# Substitutions in a nanobody against a Bacteroidota toxin

A phenylalanine set among the charged residues of a helix marks this site on the target, a toxin from Bacteroidota. The site extends over a second helical stretch and neighbouring strands.

Target sequence: MKYEFTTTDDFDKEFKSLRKKYKTLNDDLKKLMSAIENGKDGGVDLGGGFKKIRMKITAKNKGKSGGARVITYETIVNIEEMLVSFVSIYDKSEYENINIDILKDNLGV

Starting nanobody: QLQLVESGGGLVQAGGSMRLSCAASRNISNSSVGWHRQAPGKQRELVAKIVGYVTTYADSVKGRFTISRDNTKNTVYLQMNSLKVEDTAVYYCAAFEFPTAQTYWGQGTQVTVSS

In silico complex, binder last:
């Protein structure tokens, strides 16, 4: 399975904000991308193509349960190719309720 | 349609440096953007990719090449240092976009590294 990744404007804004707090965030996301490619992301299906994935924030030194949550939208492009769009990221300690219908509207899906 | 235009290629001596630019006709800040290269008689290969703020590199160029993005200019760069004759190729910029799932390619720019 070949993976392609994209982001949304909301994700990029949220990621930039969180990175001000945690300087390891670029490397943390890179590790998550690798985990997704290897089928080891441990993500929870939210329905409609959305998943919630726990991401370790290395600078917090608290493991995955104390790190960030990443919302992805997955599309099968063809039999050998998967698109993963990073839709939202938030710190668990700053948790917000996730409304899938709003995410669908923002993506046009 | 998204248009990508590469520039900055040319002739350089081994050990030299060169910067390639990929100018996009519209905002590509959310796109996966990569530099690929194709040497004579070889298949096109991914050299470097950027997604949001995260970069990845082929092993053959790690530590020598740097991909970066300036979203205010809709431009992606490839800084190439410590160039080797083996880096000689046509370099292509590619952007992959959601939701179309389309890859858009530039026309390529020749990089020739002489000994």

All structures and outcomes here are computed predictions, plausible but untested by experiment. Numbering is sequential along each chain, not by an antibody scheme. Each variant alters the incumbent, the best binder so far.

## N30T

Binder Asn30, in CDR1, lies against target Thr7 and Thr8, pairs backbones with Thr7, and hydrogen-bonds to Asp9 and Asp12. Does the N30T variant bind less or more avidly than the start?

Result: More avidly, as modelled, so it becomes the incumbent. Threonine rests on target Thr8 and Asp9 without those hydrogen bonds, and binder Phe98 leaves target Thr6. A compact polar residue may fit well here, though the contacts do not explain the gain.

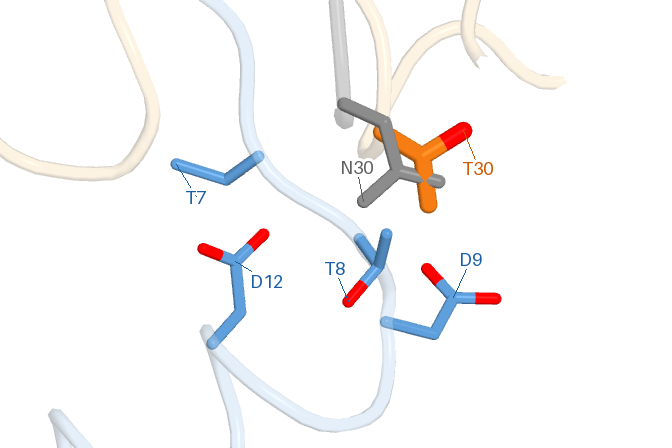
N30T, with the old side chain gray, the new one orange, and target Thr7, Thr8, Asp9 and Asp12 blue. In every panel, a dashed line is a polar contact in that particular model; the text follows the consensus of the predictions, so the two can differ.

## S31M/S32T

Binder Ser31 grazes target Thr6, while binder Ser32 rests on it and hydrogen-bonds with both Thr6 and the target's Phe5 backbone. Does S31M/S32T raise, lower or preserve binding?

Result: It lowers predicted binding. Met31 finds no lasting contact, Thr32 keeps serine's partners, and binder Phe98 regains target Thr6. Neither substitution can be blamed separately.

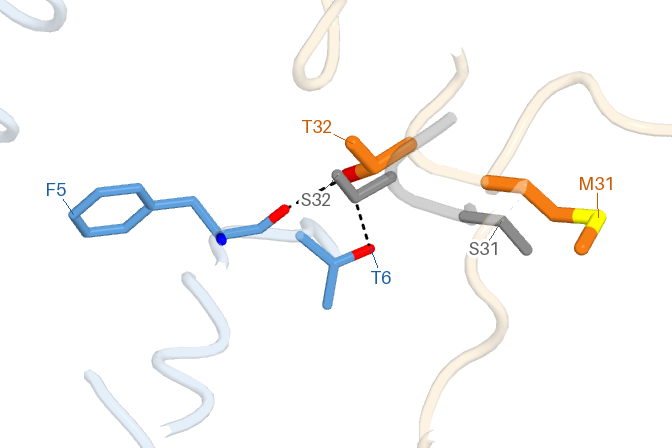
S31M/S32T beside target Phe5 and Thr6.

## S32G

S32G removes the binder hydroxyl that bonds to the target's Phe5 backbone. What is it likely to do to binding?

Result: Likely nothing, and the incumbent stays. Glycine only brushes target Phe5 and Thr6, and binder Phe96 loses target Leu83. Two new contacts may compensate: binder Lys49 forms a salt bridge with target Glu37, and binder Val51 meets target Phe86.

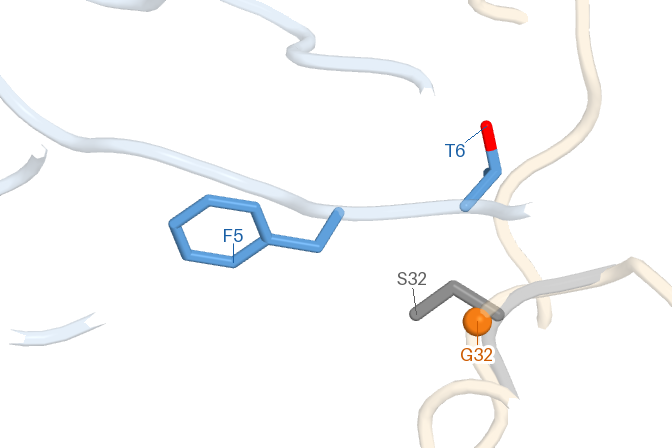
S32G beside target Phe5 and Thr6.

## T56W/F98G

Binder Thr56, in CDR2, skims target Lys30, while binder Phe98, in CDR3, lies against target Thr8, Tyr73, Ser85 and Val87. Does T56W/F98G bind less or more avidly than the incumbent?

Result: More avidly, by prediction, and both substitutions are carried forward. Trp56 still only skims target Lys30, Gly98 grazes target Thr6 and Leu83, and binder Phe96 settles onto Thr6. Losing a ring may let CDR3 sit better, but neither substitution is tested alone.

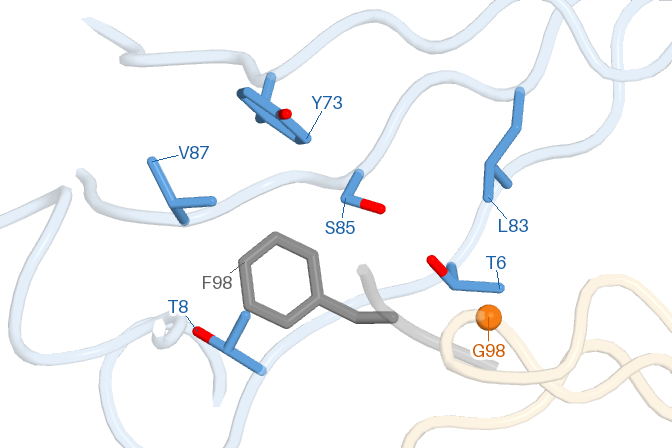
F98G among target Thr6, Thr8, Tyr73, Leu83, Ser85 and Val87.

## V54G

Binder Val54, in CDR2, nestles against Asn26, Leu29, Lys30 and Met33 on a target helix. Does V54G raise, lower or preserve binding?

Result: It sharply lowers predicted binding. Glycine holds no stable contact, and the nanobody docks differently. Valine probably anchors the loop by covering this largely nonpolar patch.

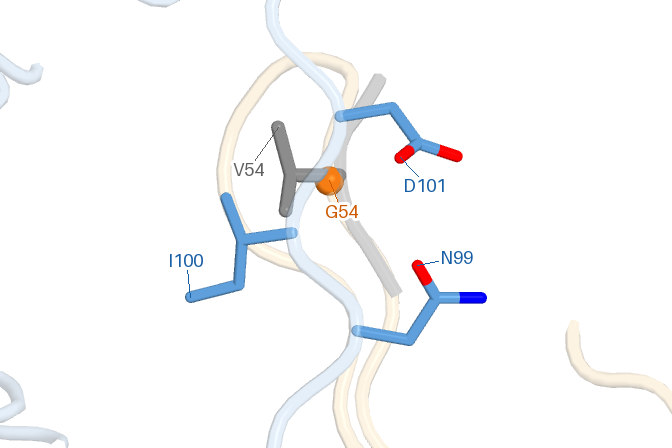
V54G, with the old binder laid onto the new pose, and target Asn99, Ile100 and Asp101.

## A101K

Binder Ala101, in CDR3, only just reaches target Val77. What is A101K likely to do to binding?

Result: Enhance it, the model predicts, and this variant becomes the incumbent. Lysine hydrogen-bonds to target Thr75 and the Ile76 backbone, and leans on Leu83. Its length probably carries the amine to partners beyond alanine's reach, while its hydrocarbon stem suits the leucine.

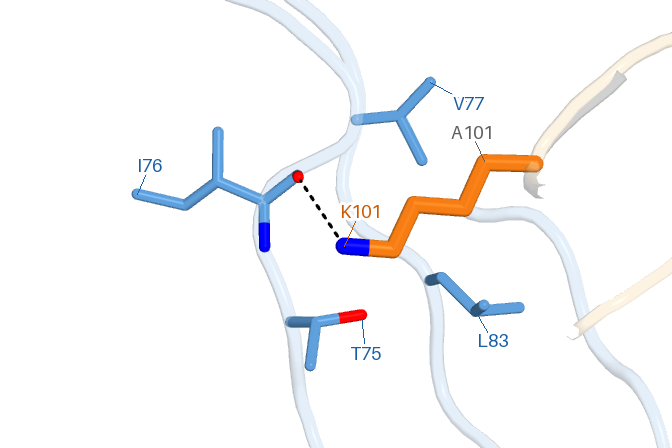
A101K with target Thr75, Ile76, Val77 and Leu83.

## W56Y

In the new incumbent, binder Trp56 rests on target Lys30 and Met33. Does the W56Y variant bind less or more avidly?

Result: About equally avidly, as computed, so Trp56 stays. Tyrosine merely brushes target Lys30, suggesting that the larger ring's packing adds little.

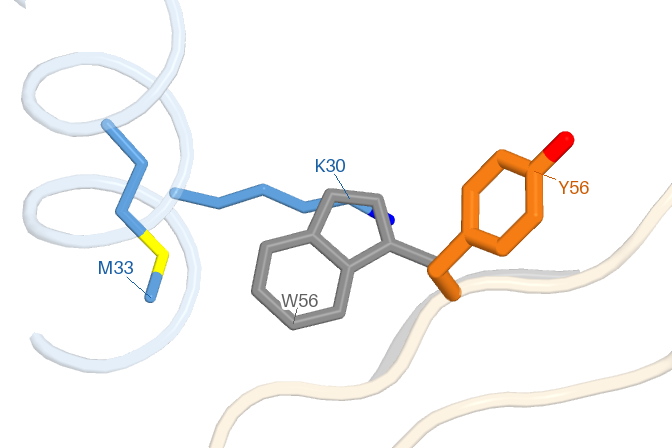
W56Y beside target Lys30 and Met33.

## T30I

Binder Thr30 now pairs backbones with target Thr7 and lies along Thr7, Thr8 and Asp9. Does T30I raise, lower or preserve binding?

Result: It greatly lowers modelled binding. Isoleucine makes only glancing contact from target Thr6 to Asp9. Binder Ser29 gains a hydrogen bond to Asp9, but binder Tyr53 loses its bond to target Asn26, and binder Lys101 leaves target Leu83. A larger, nonpolar residue probably fits poorly beside this polar stretch.

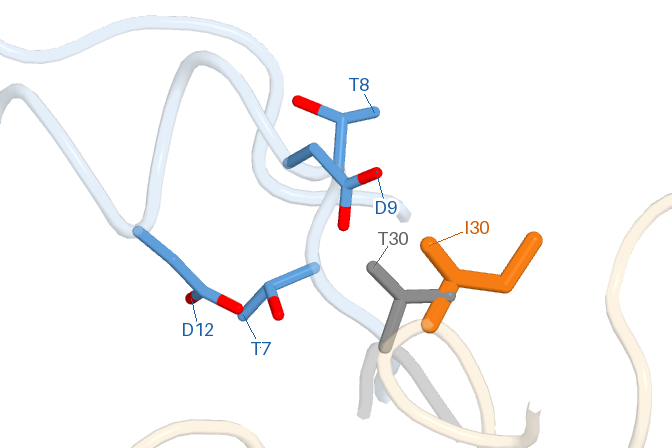
T30I with target Thr7, Thr8, Asp9 and Asp12.

## Y53F

Binder Tyr53, in CDR2, lies on the target's helical Phe15, Lys16 and Arg19, and its backbone bonds to target Asn26. What is Y53F likely to do to binding?

Result: Little change is expected, and Tyr53 stays. Phenylalanine keeps these contacts and adds target Asp12, so the hydroxyl appears dispensable.

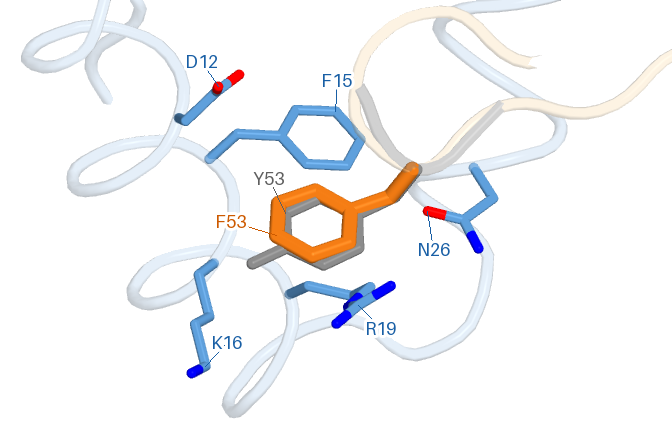
Y53F with target Asp12, Phe15, Lys16, Arg19 and Asn26.

## Y53V/G98H

Binder Tyr53 covers target Phe15, Lys16 and Arg19, while binder Gly98 grazes target Thr6 and Leu83. Does Y53V/G98H bind less or more avidly than the incumbent?

Result: Far less avidly, by prediction. The model cannot place the nanobody reliably. Losing the ring at 53, restoring bulk at 98, or both could be responsible.

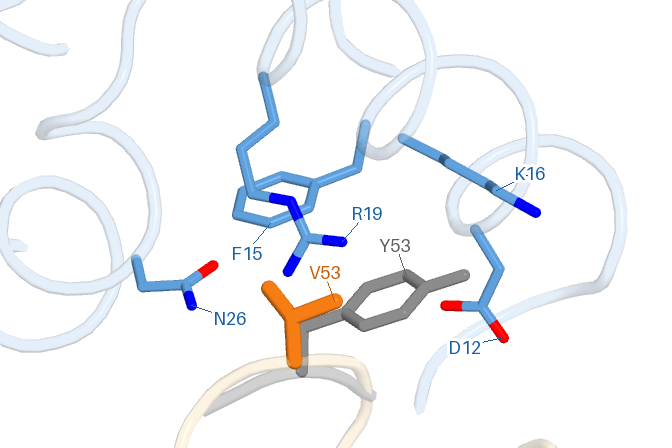
Y53V, with the variant laid onto the incumbent's pose, near target Asp12, Phe15, Lys16, Arg19 and Asn26.

## F96L

Binder Phe96, in CDR3, spans Glu4, Thr6 and Leu83 on the target's strands. Does F96L raise, lower or preserve binding?

Result: It lowers computed binding. Leucine retains only target Glu4. Binder Lys101 settles against target Thr75 but loses Ile76 and Leu83. A broad ring probably covers the strands better and steadies CDR3.

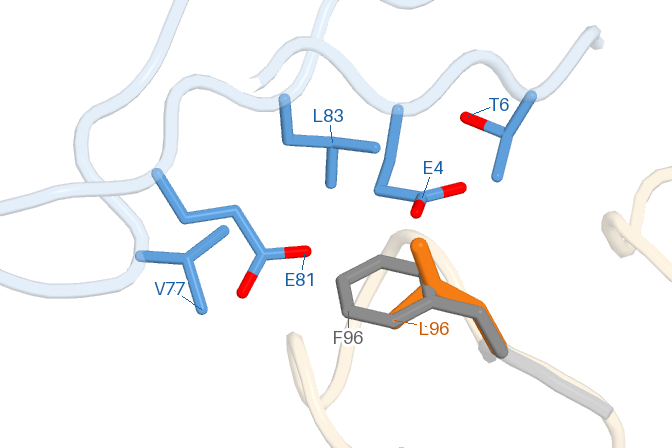
F96L with target Glu4, Thr6, Val77, Glu81 and Leu83.

## S29A/S32H

Binder Ser29 lightly touches target Thr7, Asp9 and Asp12, and binder Ser32 now hydrogen-bonds to target Glu4. What is S29A/S32H likely to do to binding?

Result: Diminish it severely, the model predicts. No dependable complex emerges. Since glycine is tolerated at 32, crowding by histidine is plausible, but S29A may also contribute.

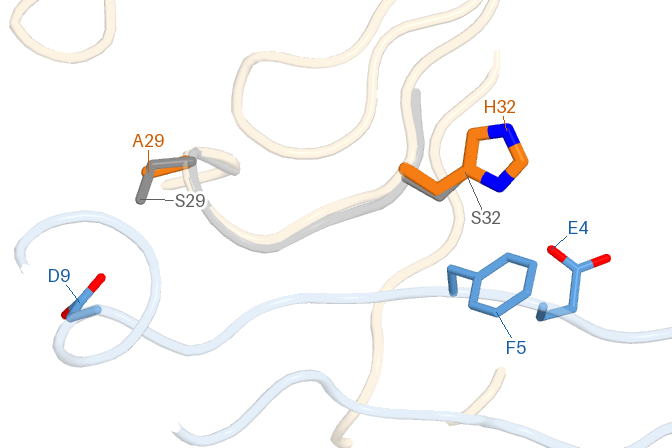
S29A/S32H with target Glu4, Phe5 and Asp9.

## T30K

Binder Thr30 sits against target Thr7, Thr8 and the acidic Asp9. Does the T30K variant bind less or more avidly than the incumbent?

Result: Far less avidly, as modelled. Lysine forms a salt bridge with target Asp9 but loses the backbone bond to Thr7. Binder Val51 and Phe96 leave target Thr6, and binder Lys101 trades target Leu83 for Val77. Accommodating the long side chain apparently costs more than the charge pair returns.

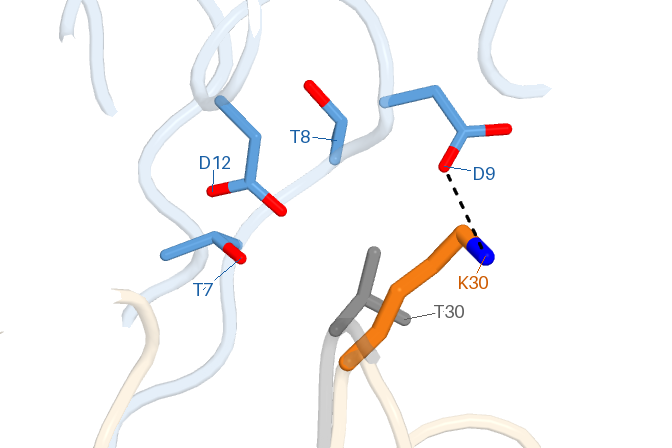
T30K with target Thr7, Thr8, Asp9 and Asp12.

## S29M/W56L

Binder Ser29 skims target Thr7, Asp9 and Asp12, while binder Trp56 rests on target Lys30 and Met33. Does S29M/W56L raise, lower or preserve binding?

Result: It steeply lowers predicted binding. Leu56 keeps tryptophan's partners, and Met29 finds no consistent one. Despite new contacts elsewhere, binder Thr30 loses its hold on target Thr7 and Thr8. This suggests a disturbed CDR1, though neither substitution is isolated.

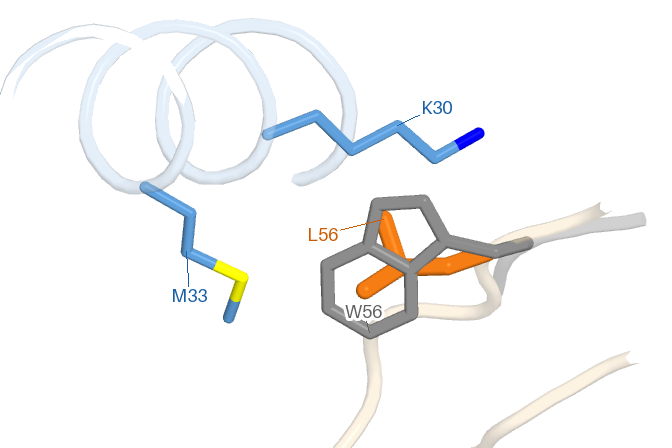
W56L beside target Lys30 and Met33.

## V54D

Binder Val54 contacts target Asn26, Leu29, Lys30 and Met33. What is V54D likely to do to binding?

Result: A large loss is predicted, with no trustworthy placement of the nanobody. Burying a carboxylate against target Leu29 and Met33 is probably costly, even with Lys30 nearby.

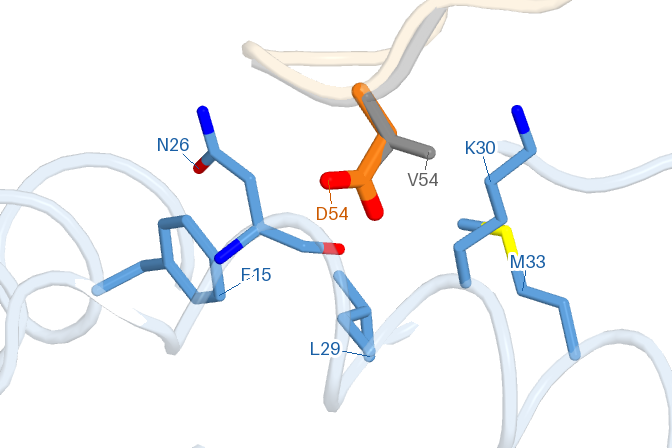
V54D, laid onto the incumbent's pose, with target Phe15, Asn26, Leu29, Lys30 and Met33.

## G52E

Binder Gly52, in CDR2, faintly touches target Thr7 and Asp12. Does G52E bind less or more avidly than the incumbent?

Result: Less avidly, as computed. Glutamate reaches target Phe15 but brings its negative charge near Asp12. Binder Tyr53 loses target Phe15 and Lys16, and binder Val51 loses target Thr6. Repulsion and crowding are both plausible causes.

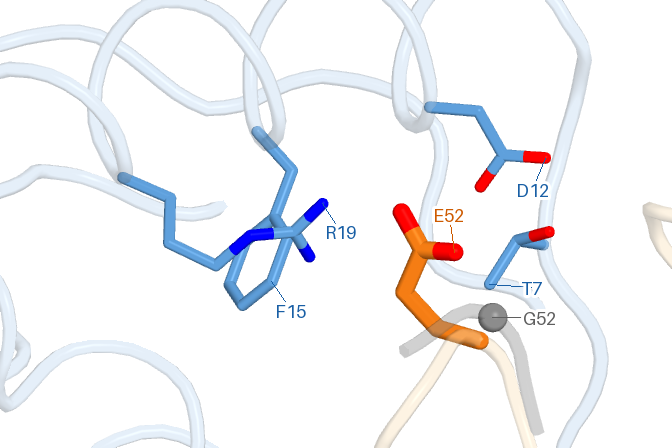
G52E with target Thr7, Asp12, Phe15 and Arg19.

## N30T/T56W/F98G/A101K

The best design overall carries these four substitutions and is predicted to bind far better than the start.

Final nanobody: QLQLVESGGGLVQAGGSMRLSCAASRNISTSSVGWHRQAPGKQRELVAKIVGYVTWYADSVKGRFTISRDNTKNTVYLQMNSLKVEDTAVYYCAAFEGPTKQTYWGQGTQVTVSS

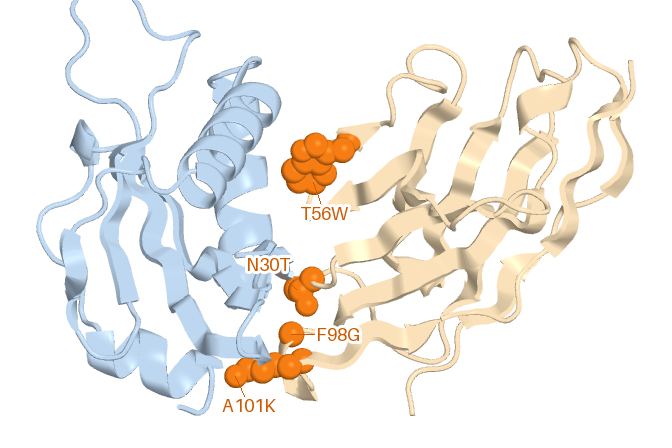
The final complex, with the target pale blue, the binder pale orange and the substituted side chains as orange spheres.

## What this target wants from a binder

Against the target's helices, the predictions favor nonpolar packing from CDR2: valine at binder position 54 on target Leu29 and Met33, and tyrosine or phenylalanine at 53 on target Phe15. Binder Val51 and the Thr55 backbone add contacts, though neither position is varied, and position 56 accepts tryptophan or tyrosine.

Along the target's strands, they favor a compact, polar threonine at binder position 30, pairing backbones with target Thr7, and serine or glycine at 32. In CDR3 they favor phenylalanine at 96 and lysine at 101, the latter reaching target Thr75 and Ile76. Binder Gly98 is supported only as part of T56W/F98G.

In the binder, the predictions argue against glycine or aspartate at 54, glutamate at 52, leucine at 96, and isoleucine or lysine at 30, where even a new salt bridge does not make up for a disturbed fit.